Client: The target is AcoP from Acidithiobacillus ferrooxidans: MSYYHHHHHHLESTSLYKKAGSNPSGQVINGVHHYTIDEFNYYYKPDRMTWHVGEKVELTIDNRSQSAPPIAHQFSIGRTLVSRDNGFPKSQAIAVGWKDNFFDGVPITSGGQTGPVPAFSVSLNGGQKYTFSFVVPNKPGKWEYGCFLQTGQHFMNGMHGILDILPAQGS

The starting design is an 81-residue minibinder: MILLKTKIYLIEVDGRKVTITQTIFKSEDSDPDDTTSVVEVIIDGGPGGRLPTAETVKEAFEIASKLTGVPLDELKVIHKV

Co-folded model of the target and the binder:
Amino acid sequence: MSYYHHHHHHLESTSLYKKAGSNPSGQVINGVHHYTIDEFNYYYKPDRMTWHVGEKVELTIDNRSQSAPPIAHQFSIGRTLVSRDNGFPKSQAIAVGWKDNFFDGVPITSGGQTGPVPAFSVSLNGGQKYTFSFVVPNKPGKWEYGCFLQTGQHFMNGMHGILDILPAQGS
Amino acid sequence: MILLKTKIYLIEVDGRKVTITQTIFKSEDSDPDDTTSVVEVIIDGGPGGRLPTAETVKEAFEIASKLTGVPLDELKVIHKV
């Protein structure tokens, strides 16, 4: 079955998929971990990341949508989906954000300015990218990142990923 | 939940793009003609933060005017889907 794997036609389709969705290639420069998350219609690459408490991170979100018109996308890290309650029954509620936002109480540095931003997220037009820095907070465990644009439709179409926060290294 | 329509307005102001996206949908439990609209505003060069939203396209254009500093009547739609 030369193309049993979904879109790649290789006998190592599981290995390729895992590699494409595993830890991104990051670089450590002067003690700062540099990561990039690419946004496509409608997924992230990578769709799984691992950070350690206390890591200094410079994160770039890059909206690589190439449709016509390019589609805007959002990056937001959190836990516990918030459902739109406005006229929808609970069985059909649309996820529109996070109840617990990962960056709440976390100083964010961008463009030479530093400060916490309540419910921090990044929303980008296609072809735009955005870079910001932070220290990974002491919030270990599993988190998710997702796009809630078009009233949660991007999220429902599968545009989300997993963020594992591990304890600090080398205490 | 039923997605009825998405309308996208692309605005270019002083070399910056502003995307205003209206999503129109209904709940299966609502009256047949009872719809909900959420309008999202995304501006090139904007910092991270809370996503600006509105209930109407008119309100979304007002938000775009405030955030870009460009008068409302100078926000020209260059593409509409």
């Amino acid at each position: 079955m030369s193309y049993y794997h979904h879109h790649h036609h290789h006998l190592e389709s599981t290995s390729l998929y895992k590699k494409a969705g595993s830890n991104p290639s990051g670089q450590v420069i002067n003690g700062v971990h540099h990561y990039t998350i690419d946004e496509f219609n409608y997924y992230y690459k990578p769709d799984r990341m691992t950070w350690h408490v206390g890591e200094k991170v410079e994160l770039t979100i890059d909206n690589r949508s190439q449709s016509a018109p390019p589609i805007a996308h959002q990056f937001s890290i959190g836990r516990t989906l918030v459902s739109r309650d406005n006229g929808f029954p609970k069985s059909q509620a649309i996820a529109v954000g996070w109840k617990d936002n990962f960056f709440d109480g976390v100083p964010i540095t961008s463009g030479g300015q530093t400060g916490p931003v309540p419910a921090f997220s990044v929303s980008l037009n296609g072809g735009q990218k955005y870079t910001f820095s932070f220290v990974v907070p002491n919030k270990p465990g599993k988190w998710e990142y997702g796009c809630f644009l078009q009233t949660g439709q991007h999220f429902m179409n599968g545009m989300h990923g997993i963020l594992d926060i591990l304890p600090a290294q080398g205490s | 939940m039923i997605l009825l329509k998405t309308k996208i307005y692309l605005i270019e102001v002083d070399g910056r793009k502003v995307t205003i996206t209206q999503t129109i949908f209904k709940s299966e439990d609502s009256d047949p003609d009872d719809t909900t609209s959420v309008v999202e505003v995304i501006i090139d060069g904007g910092p991270g933060g809370r996503l600006p939203t509105a209930e109407t396209v008119k309100e979304a254009f007002e938000i775009a005017s405030k955030l870009t500093g460009v008068p409302l009547d100078e926000l020209k739609v260059i593409h509409k889907v």

Where do they meet?

Consultant: The binder's strands and loops cover a mostly loop-and-strand surface of AcoP, including Phe88 and Ile94, Ser121 to Asn125, and Leu149 to Thr151. All structures and binding effects here are computed estimates, with no experimental test behind them. Each trial modifies the binder and is compared with the best design so far.

Client: The first trial combines p.Ser27Ala and p.Pro47Ala, both in loops. Ser27 rests on the target's Phe88, and Pro47 grazes its Tyr130. My colleague expects poorer binding. Do you agree?

Consultant: No, predicted binding is stronger, and both replacements stay. Ala27 still meets Phe88, while Ala47 lies against the target's Phe120 and Tyr130. Removing proline may let the loop settle better, though either replacement could be responsible.

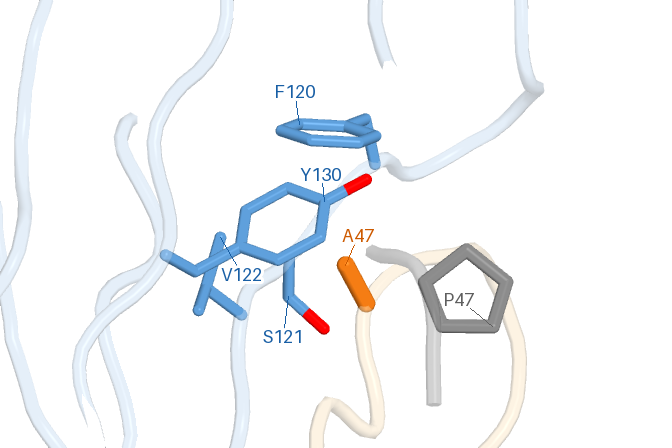
p.Pro47Ala near the target's Phe120 and Tyr130, with the old side chain gray, the new orange and target residues blue. In every panel, a dashed line is a polar contact in that particular model; a bond that most other predictions lack is treated as absent in the text.

Client: Lys17 hydrogen-bonds through its backbone to the target's Asn125, and Glu40 bonds to the backbone of its Gln150 and Thr151. With p.Lys17Arg and p.Glu40Lys, would the complex be more or less stable?

Consultant: Much less stable, by prediction, with no reliable binding arrangement. Lysine cannot accept hydrogen bonds as glutamate does, a plausible cause, but Arg17 may contribute.

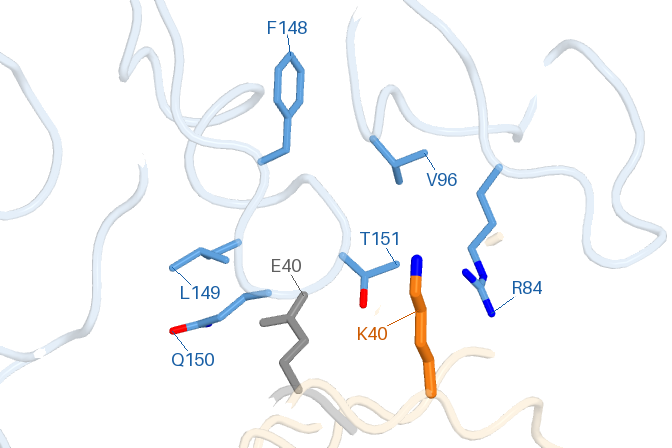
p.Glu40Lys, overlaid on the earlier pose, near the target's Gln150 and Thr151.

Client: Ile8, in the first strand, only brushes the target's Pro69, Ile71 and Gln150. Weaker or stronger with p.Ile8Ala?

Consultant: Weaker in the prediction, and the binder's placement becomes uncertain. Such light contacts explain little; isoleucine may instead support the binder's own fold.

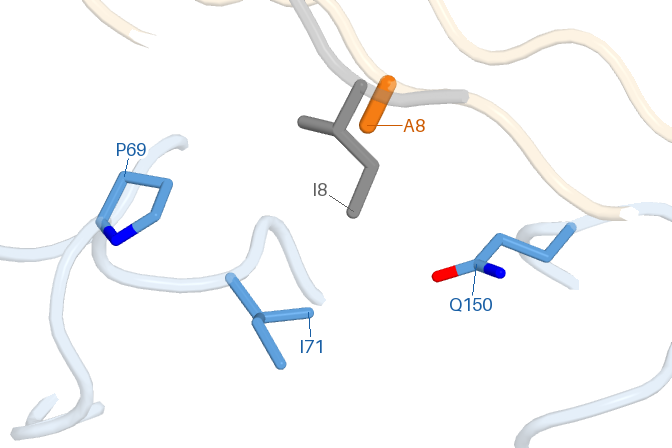
p.Ile8Ala near the target's Pro69, Ile71 and Gln150.

Client: Asp44 hydrogen-bonds to the target's Gln128, and His79 leans on its Pro69. Is my colleague right that p.Asp44Thr with p.His79Phe binds more poorly?

Consultant: Yes, according to the predictions. Thr44 touches the target's Asn125 but lacks the Gln128 bond, and Phe79 finds no lasting partner. Either loss could matter.

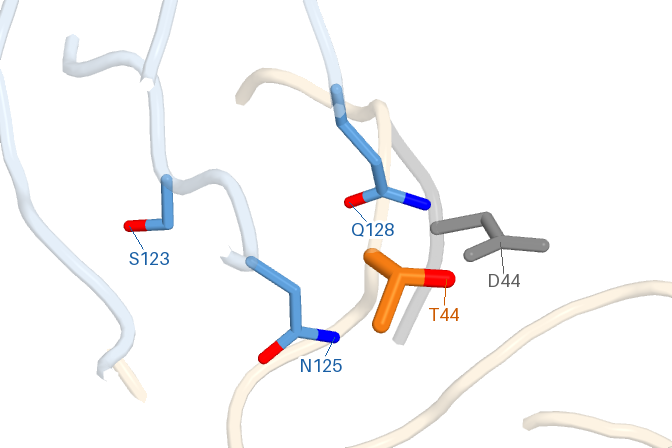
p.Asp44Thr near the target's Asn125 and Gln128.

Client: Met1 lies against the target's Phe88 and Ile94. What would p.Met1Gln do to the complex's stability?

Consultant: It is predicted to rise, so Gln1 is kept. Glutamine retains only the Ile94 contact, but elsewhere the binder's Asp44 bonds to the target's Asn125, and Ala47 pairs backbones with its Ser123. A polar residue may suit an exposed chain end, though the local contacts do not explain the gain.

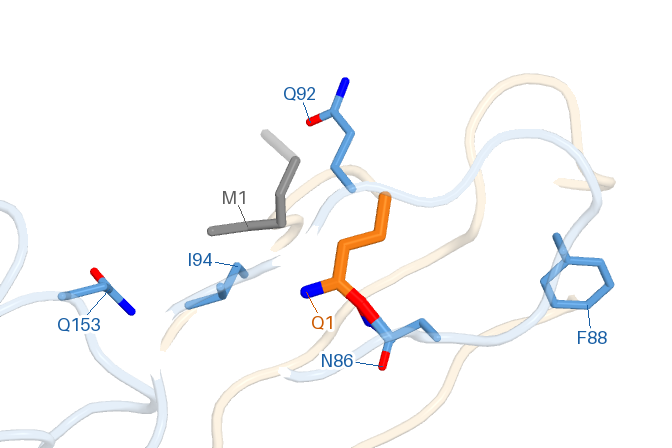
p.Met1Gln near the target's Phe88 and Ile94.

Client: Leu10, in the first strand, scarcely reaches the target's Pro69. Stronger or weaker with p.Leu10Ala?

Consultant: Much weaker, as modelled. Ala10 has no persistent target contact, and those bonds from Asp44 and Ala47 disappear. Such distant effects suggest that leucine helps hold the binder in shape.

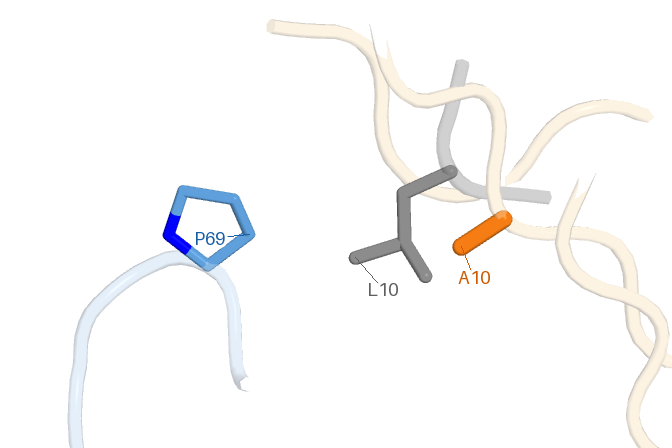
p.Leu10Ala near the target's Pro69.

Client: Next come p.Gln1Arg, p.Phe25Tyr, p.Glu40Gln and p.Gly48Ala. On the target, Gln1 touches Ile94, Phe25 touches Thr151, Glu40 bonds to the Gln150 and Thr151 backbone, and Gly48 skims Phe120, Ser121 and Tyr130. My colleague suspects poorer binding. Your opinion?

Consultant: Predicted binding is indeed far poorer, and no dependable pose emerges. Glutamine has glutamate's shape without its charge, which may loosen the backbone bonds, but the other replacements could also be responsible.

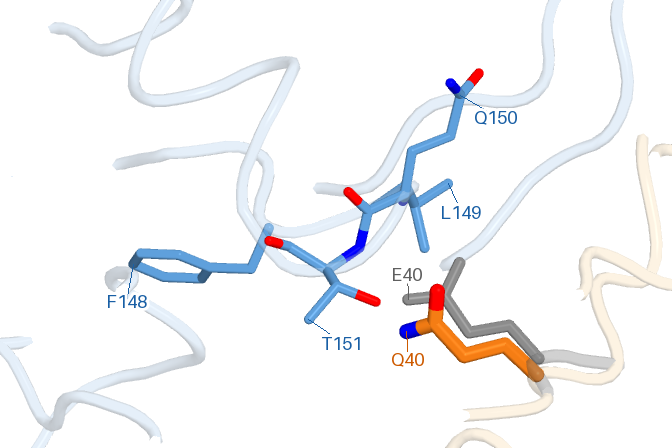
p.Glu40Gln, overlaid on the earlier pose, near the target's Gln150 and Thr151.

Client: Thr19 bonds to the target's Asn125 and Ala27 meets its Phe88, with Phe25 and Glu40 as before. Would p.Thr19Asn, p.Phe25Tyr, p.Ala27Lys and p.Glu40Val make the complex more or less stable?

Consultant: The expectation is far less stable, with no trustworthy placement. Valine's side chain cannot hydrogen-bond, and lysine brings charge beside an aromatic ring, but the effects cannot be separated.

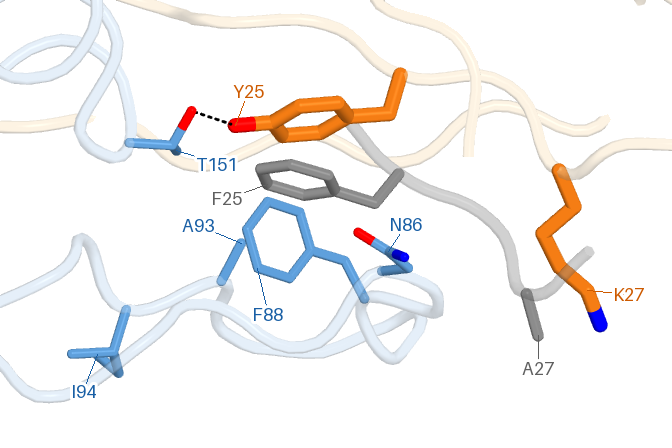
p.Phe25Tyr and p.Ala27Lys near the target's Phe88, Ile94 and Thr151.

Client: Ile42, in the third strand, nestles among the target's Ala72, Ser123, Leu124, Asn125 and Leu149. Weaker or stronger with p.Ile42Val?

Consultant: Stronger, by prediction, and Val42 carries forward. It keeps all those partners and a backbone bond to Asn125. Valine is still hydrophobic and suits a strand, and being one carbon smaller may ease a tight fit.

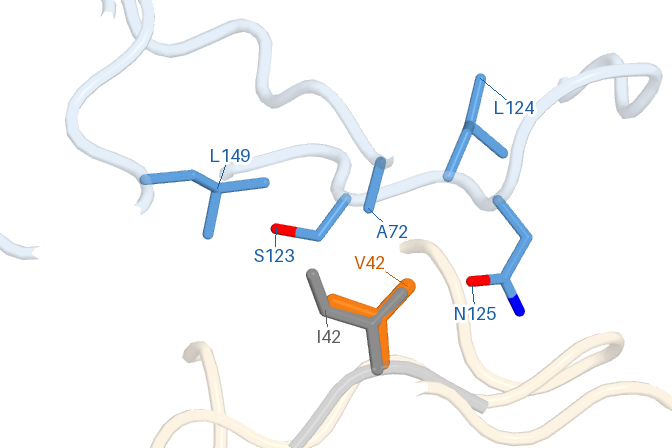
p.Ile42Val among the target's Ala72, Ser123, Leu124, Asn125 and Leu149.

Client: Leu3 just reaches the target's Gln153. My colleague thinks p.Leu3Phe binds more poorly. Is that so?

Consultant: No, computed binding is comparable, so Leu3 remains. The ring sits more fully against Gln153, but covering this polar side chain apparently adds little.

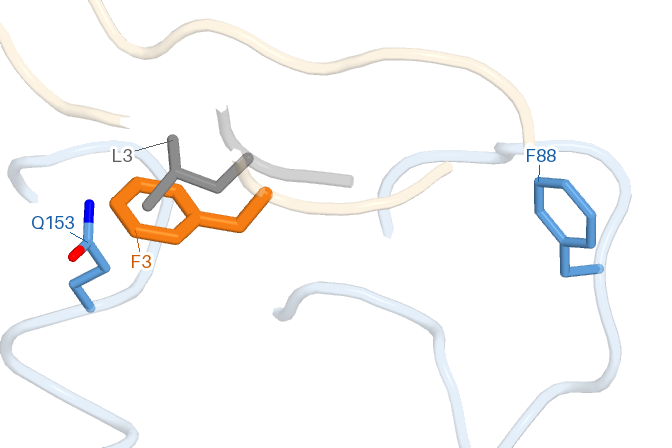
p.Leu3Phe near the target's Phe88 and Gln153.

Client: Besides its bonds to the target's backbone, Glu40 lies along Leu149 and Gln150. Would p.Glu40Met alone leave the complex more or less stable?

Consultant: Far less stable in the modelling, without a convincing pose. This isolates position 40. Methionine offers similar length but no carboxylate, so glutamate's value probably lies in accepting hydrogen bonds from the target's backbone NH groups.

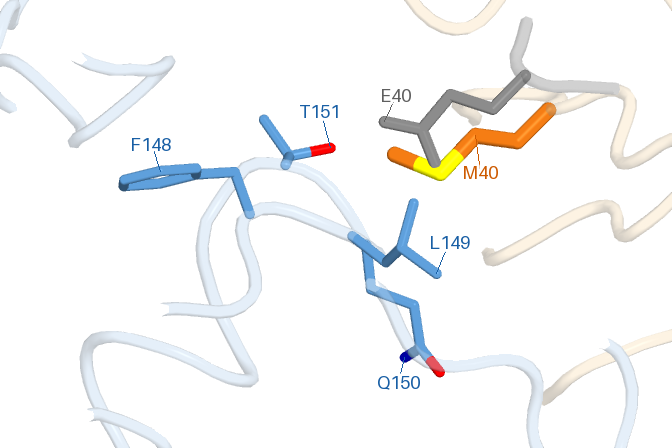
p.Glu40Met near the target's Leu149, Gln150 and Thr151.

Client: Consider p.Gln1Met, p.Glu40Asn, p.Asp44Glu and p.Gly49Lys. On the target, Gln1 now contacts Gly87 and Phe88, Glu40 holds the same backbone, Asp44 bonds to Asn125 and Gln128, and Gly49 pairs backbones with Ser121. Weaker or stronger?

Consultant: Predicted to be much weaker, with the pose unresolved. Asparagine is shorter than glutamate and neutral, which might suffice, although lysine could also disturb the loop at Ser121.

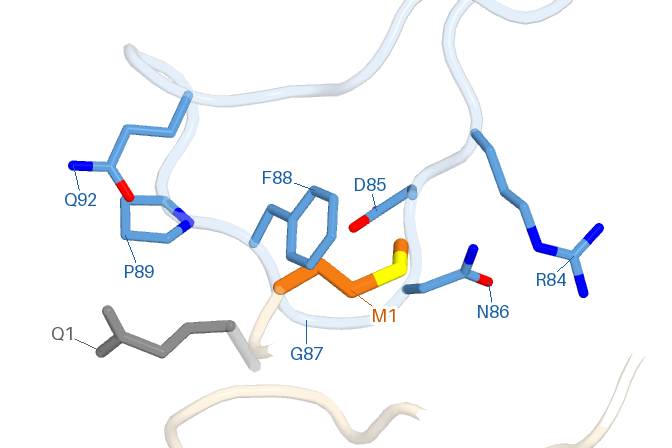
p.Gln1Met, overlaid on the earlier pose, near the target's Gly87 and Phe88.

Client: Val42 sits between the target's Ala72, Leu149 and Ser123 to Asn125. Would you share my colleague's view that p.Val42Trp binds more poorly?

Consultant: Yes, far more poorly by prediction, and no credible pose remains. A site that favors valine over isoleucine probably has no room for tryptophan's double ring.

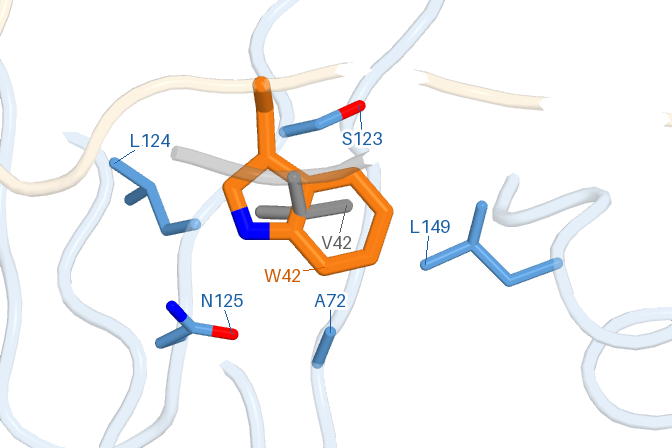
p.Val42Trp near the target's Ala72, Leu124 and Leu149.

Client: Gly48 brushes the target's Phe120, Ser121 and Tyr130, while Gly49 bonds to Ser121. With p.Gly48His and p.Gly49Ile, does stability rise or fall?

Consultant: Computed stability falls sharply, and the binder has no well-defined position. Glycine permits tight turns and close backbone approach, which either bulky replacement might prevent.

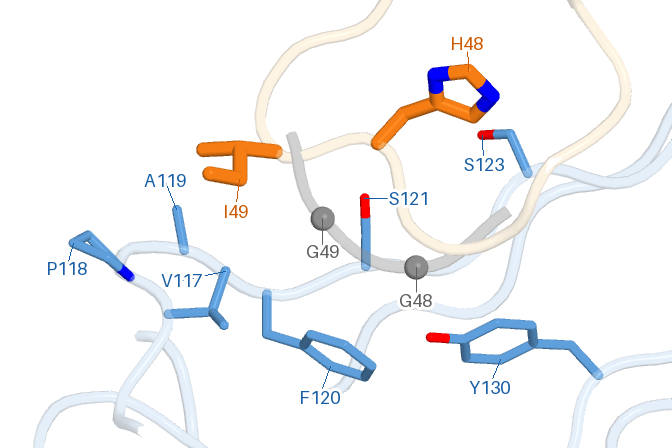
p.Gly48His and p.Gly49Ile near the target's Phe120, Ser121 and Tyr130.

Client: Thr23, in the second strand, touches and hydrogen-bonds to the target's Thr151. Stronger or weaker with p.Thr23Asp?

Consultant: Much weaker, the predictions say. Asp23 still bonds to Thr151 and touches the target's Gln150, but the binder's Ala47 and Gly49 lose their backbone pairings. Aspartate suits strands poorly, and its charge may repel the binder's nearby Glu40.

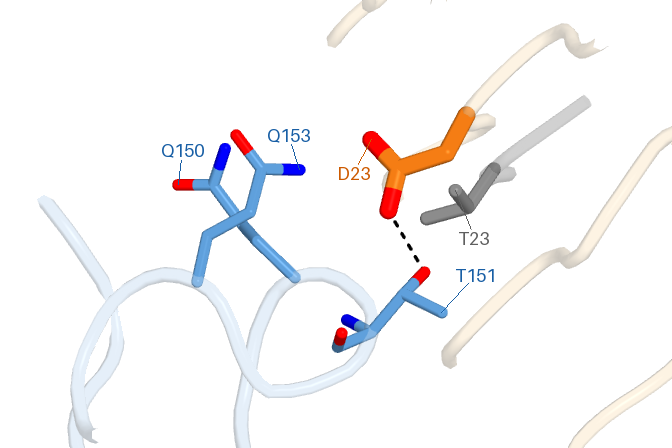
p.Thr23Asp near the target's Gln150 and Thr151.

Client: Now p.Leu3Phe, p.Lys7Glu, p.Thr36Asp and p.Gly46Asn. Leu3 grazes the target's Gln153, and the others have no consistent target contact. My colleague expects poorer binding. Do you?

Consultant: No, modelled binding is stronger, and all four are kept. Asp36 forms a salt bridge with the target's Arg84, and Phe3 rests on Gln153; Glu7 and Asn46 find no regular partner. Since Phe3 alone made little difference, the charge pair is an attractive explanation, but no trial isolates it.

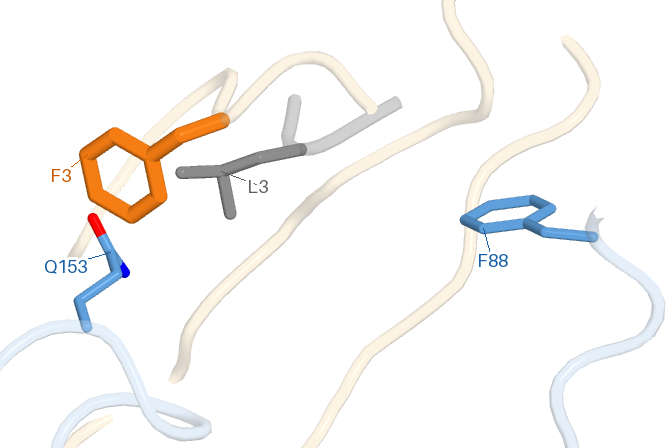
p.Leu3Phe beside the target's Phe88 and Gln153.

Client: Ala47 pairs backbones with the target's Ser123 and touches its Leu124 and Tyr130. Would p.Ala47Val make the complex more or less stable?

Consultant: Less stable, by prediction. Val47 keeps Tyr130 but loses the other two contacts. Branching right beside the backbone may keep this loop from lying flush against the target's strand.

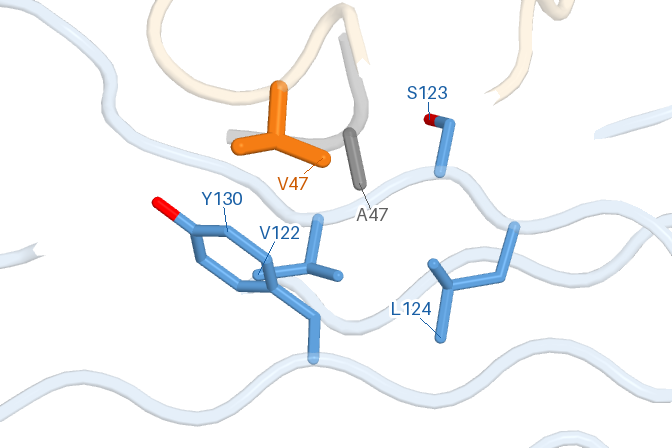
p.Ala47Val near the target's Ser123, Leu124 and Tyr130.

Client: With Thr23 bonded to the target's Thr151 and Ala47 against its Ser123, Leu124 and Tyr130, is p.Thr23Tyr plus p.Ala47His weaker or stronger?

Consultant: Much weaker, as computed. His47 preserves alanine's contacts, while Tyr23 touches Thr151 without the hydrogen bond. The binder's Asp36 salt bridge and Phe3 contact also vanish. Tyrosine's bulk may push that side away, though histidine could share the blame.

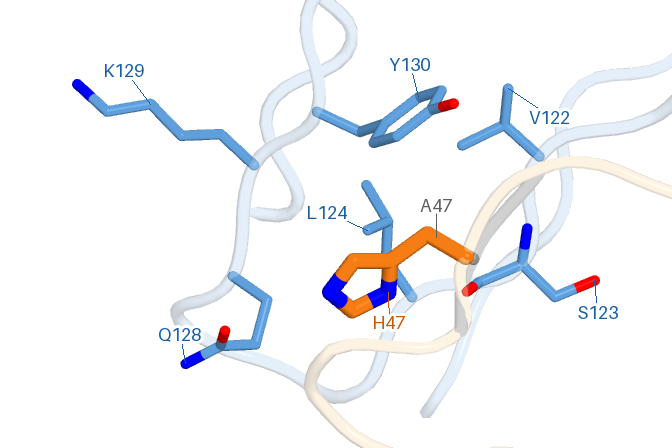
p.Ala47His near the target's Ser123, Leu124 and Tyr130.

Client: Which design comes out best overall?

Consultant: The one carrying p.Met1Gln, p.Leu3Phe, p.Lys7Glu, p.Ser27Ala, p.Thr36Asp, p.Ile42Val, p.Gly46Asn and p.Pro47Ala. It is predicted to bind far better than the starting design, with a confidently modelled interface.

Its sequence is: QIFLKTEIYLIEVDGRKVTITQTIFKAEDSDPDDTDSVVEVVIDGNAGGRLPTAETVKEAFEIASKLTGVPLDELKVIHKV

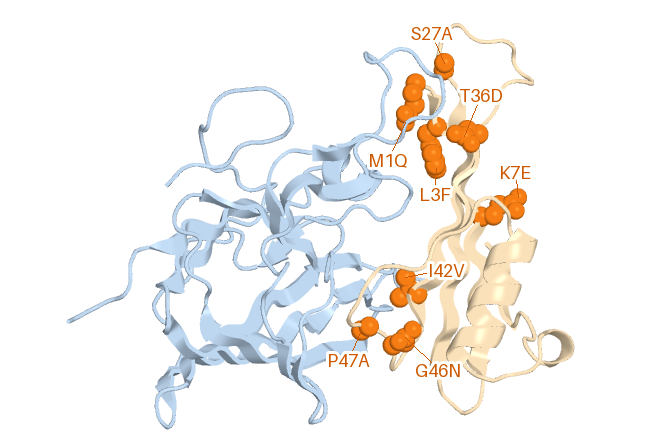
The final complex, with the target pale blue, the binder pale orange and side chains differing from the start as orange spheres.

Client: What does this target want from a binder?

Consultant: The predictions favor glutamate at binder position 40, bonding to the target's Gln150 and Thr151 backbone; every variant lacking it fares far worse. Beside it, they favor a small, neutral hydrogen-bonding residue at 23, like threonine, and a compact hydrophobe at 42, with valine preferred.

Along the target's Ser121 to Asn125 stretch, they favor an accessible binder backbone, with Ala47, Gly48 and Gly49, and polar partners for Asn125 in Thr19 and Asp44. On the other side, the binder's Phe25 covers the target's Phe88 and Ile94, Asp36 meets Arg84, and glutamine suits position 1. Apart from Gln1 and Ala47, the evidence for these comes only from contacts and combined replacements.

The predictions argue against a large ring at 42, aspartate at 23, valine at 47, bulk in the glycine pair, and trimming Ile8 or Leu10 to alanine, since those two seem to support the binder despite hardly meeting the target.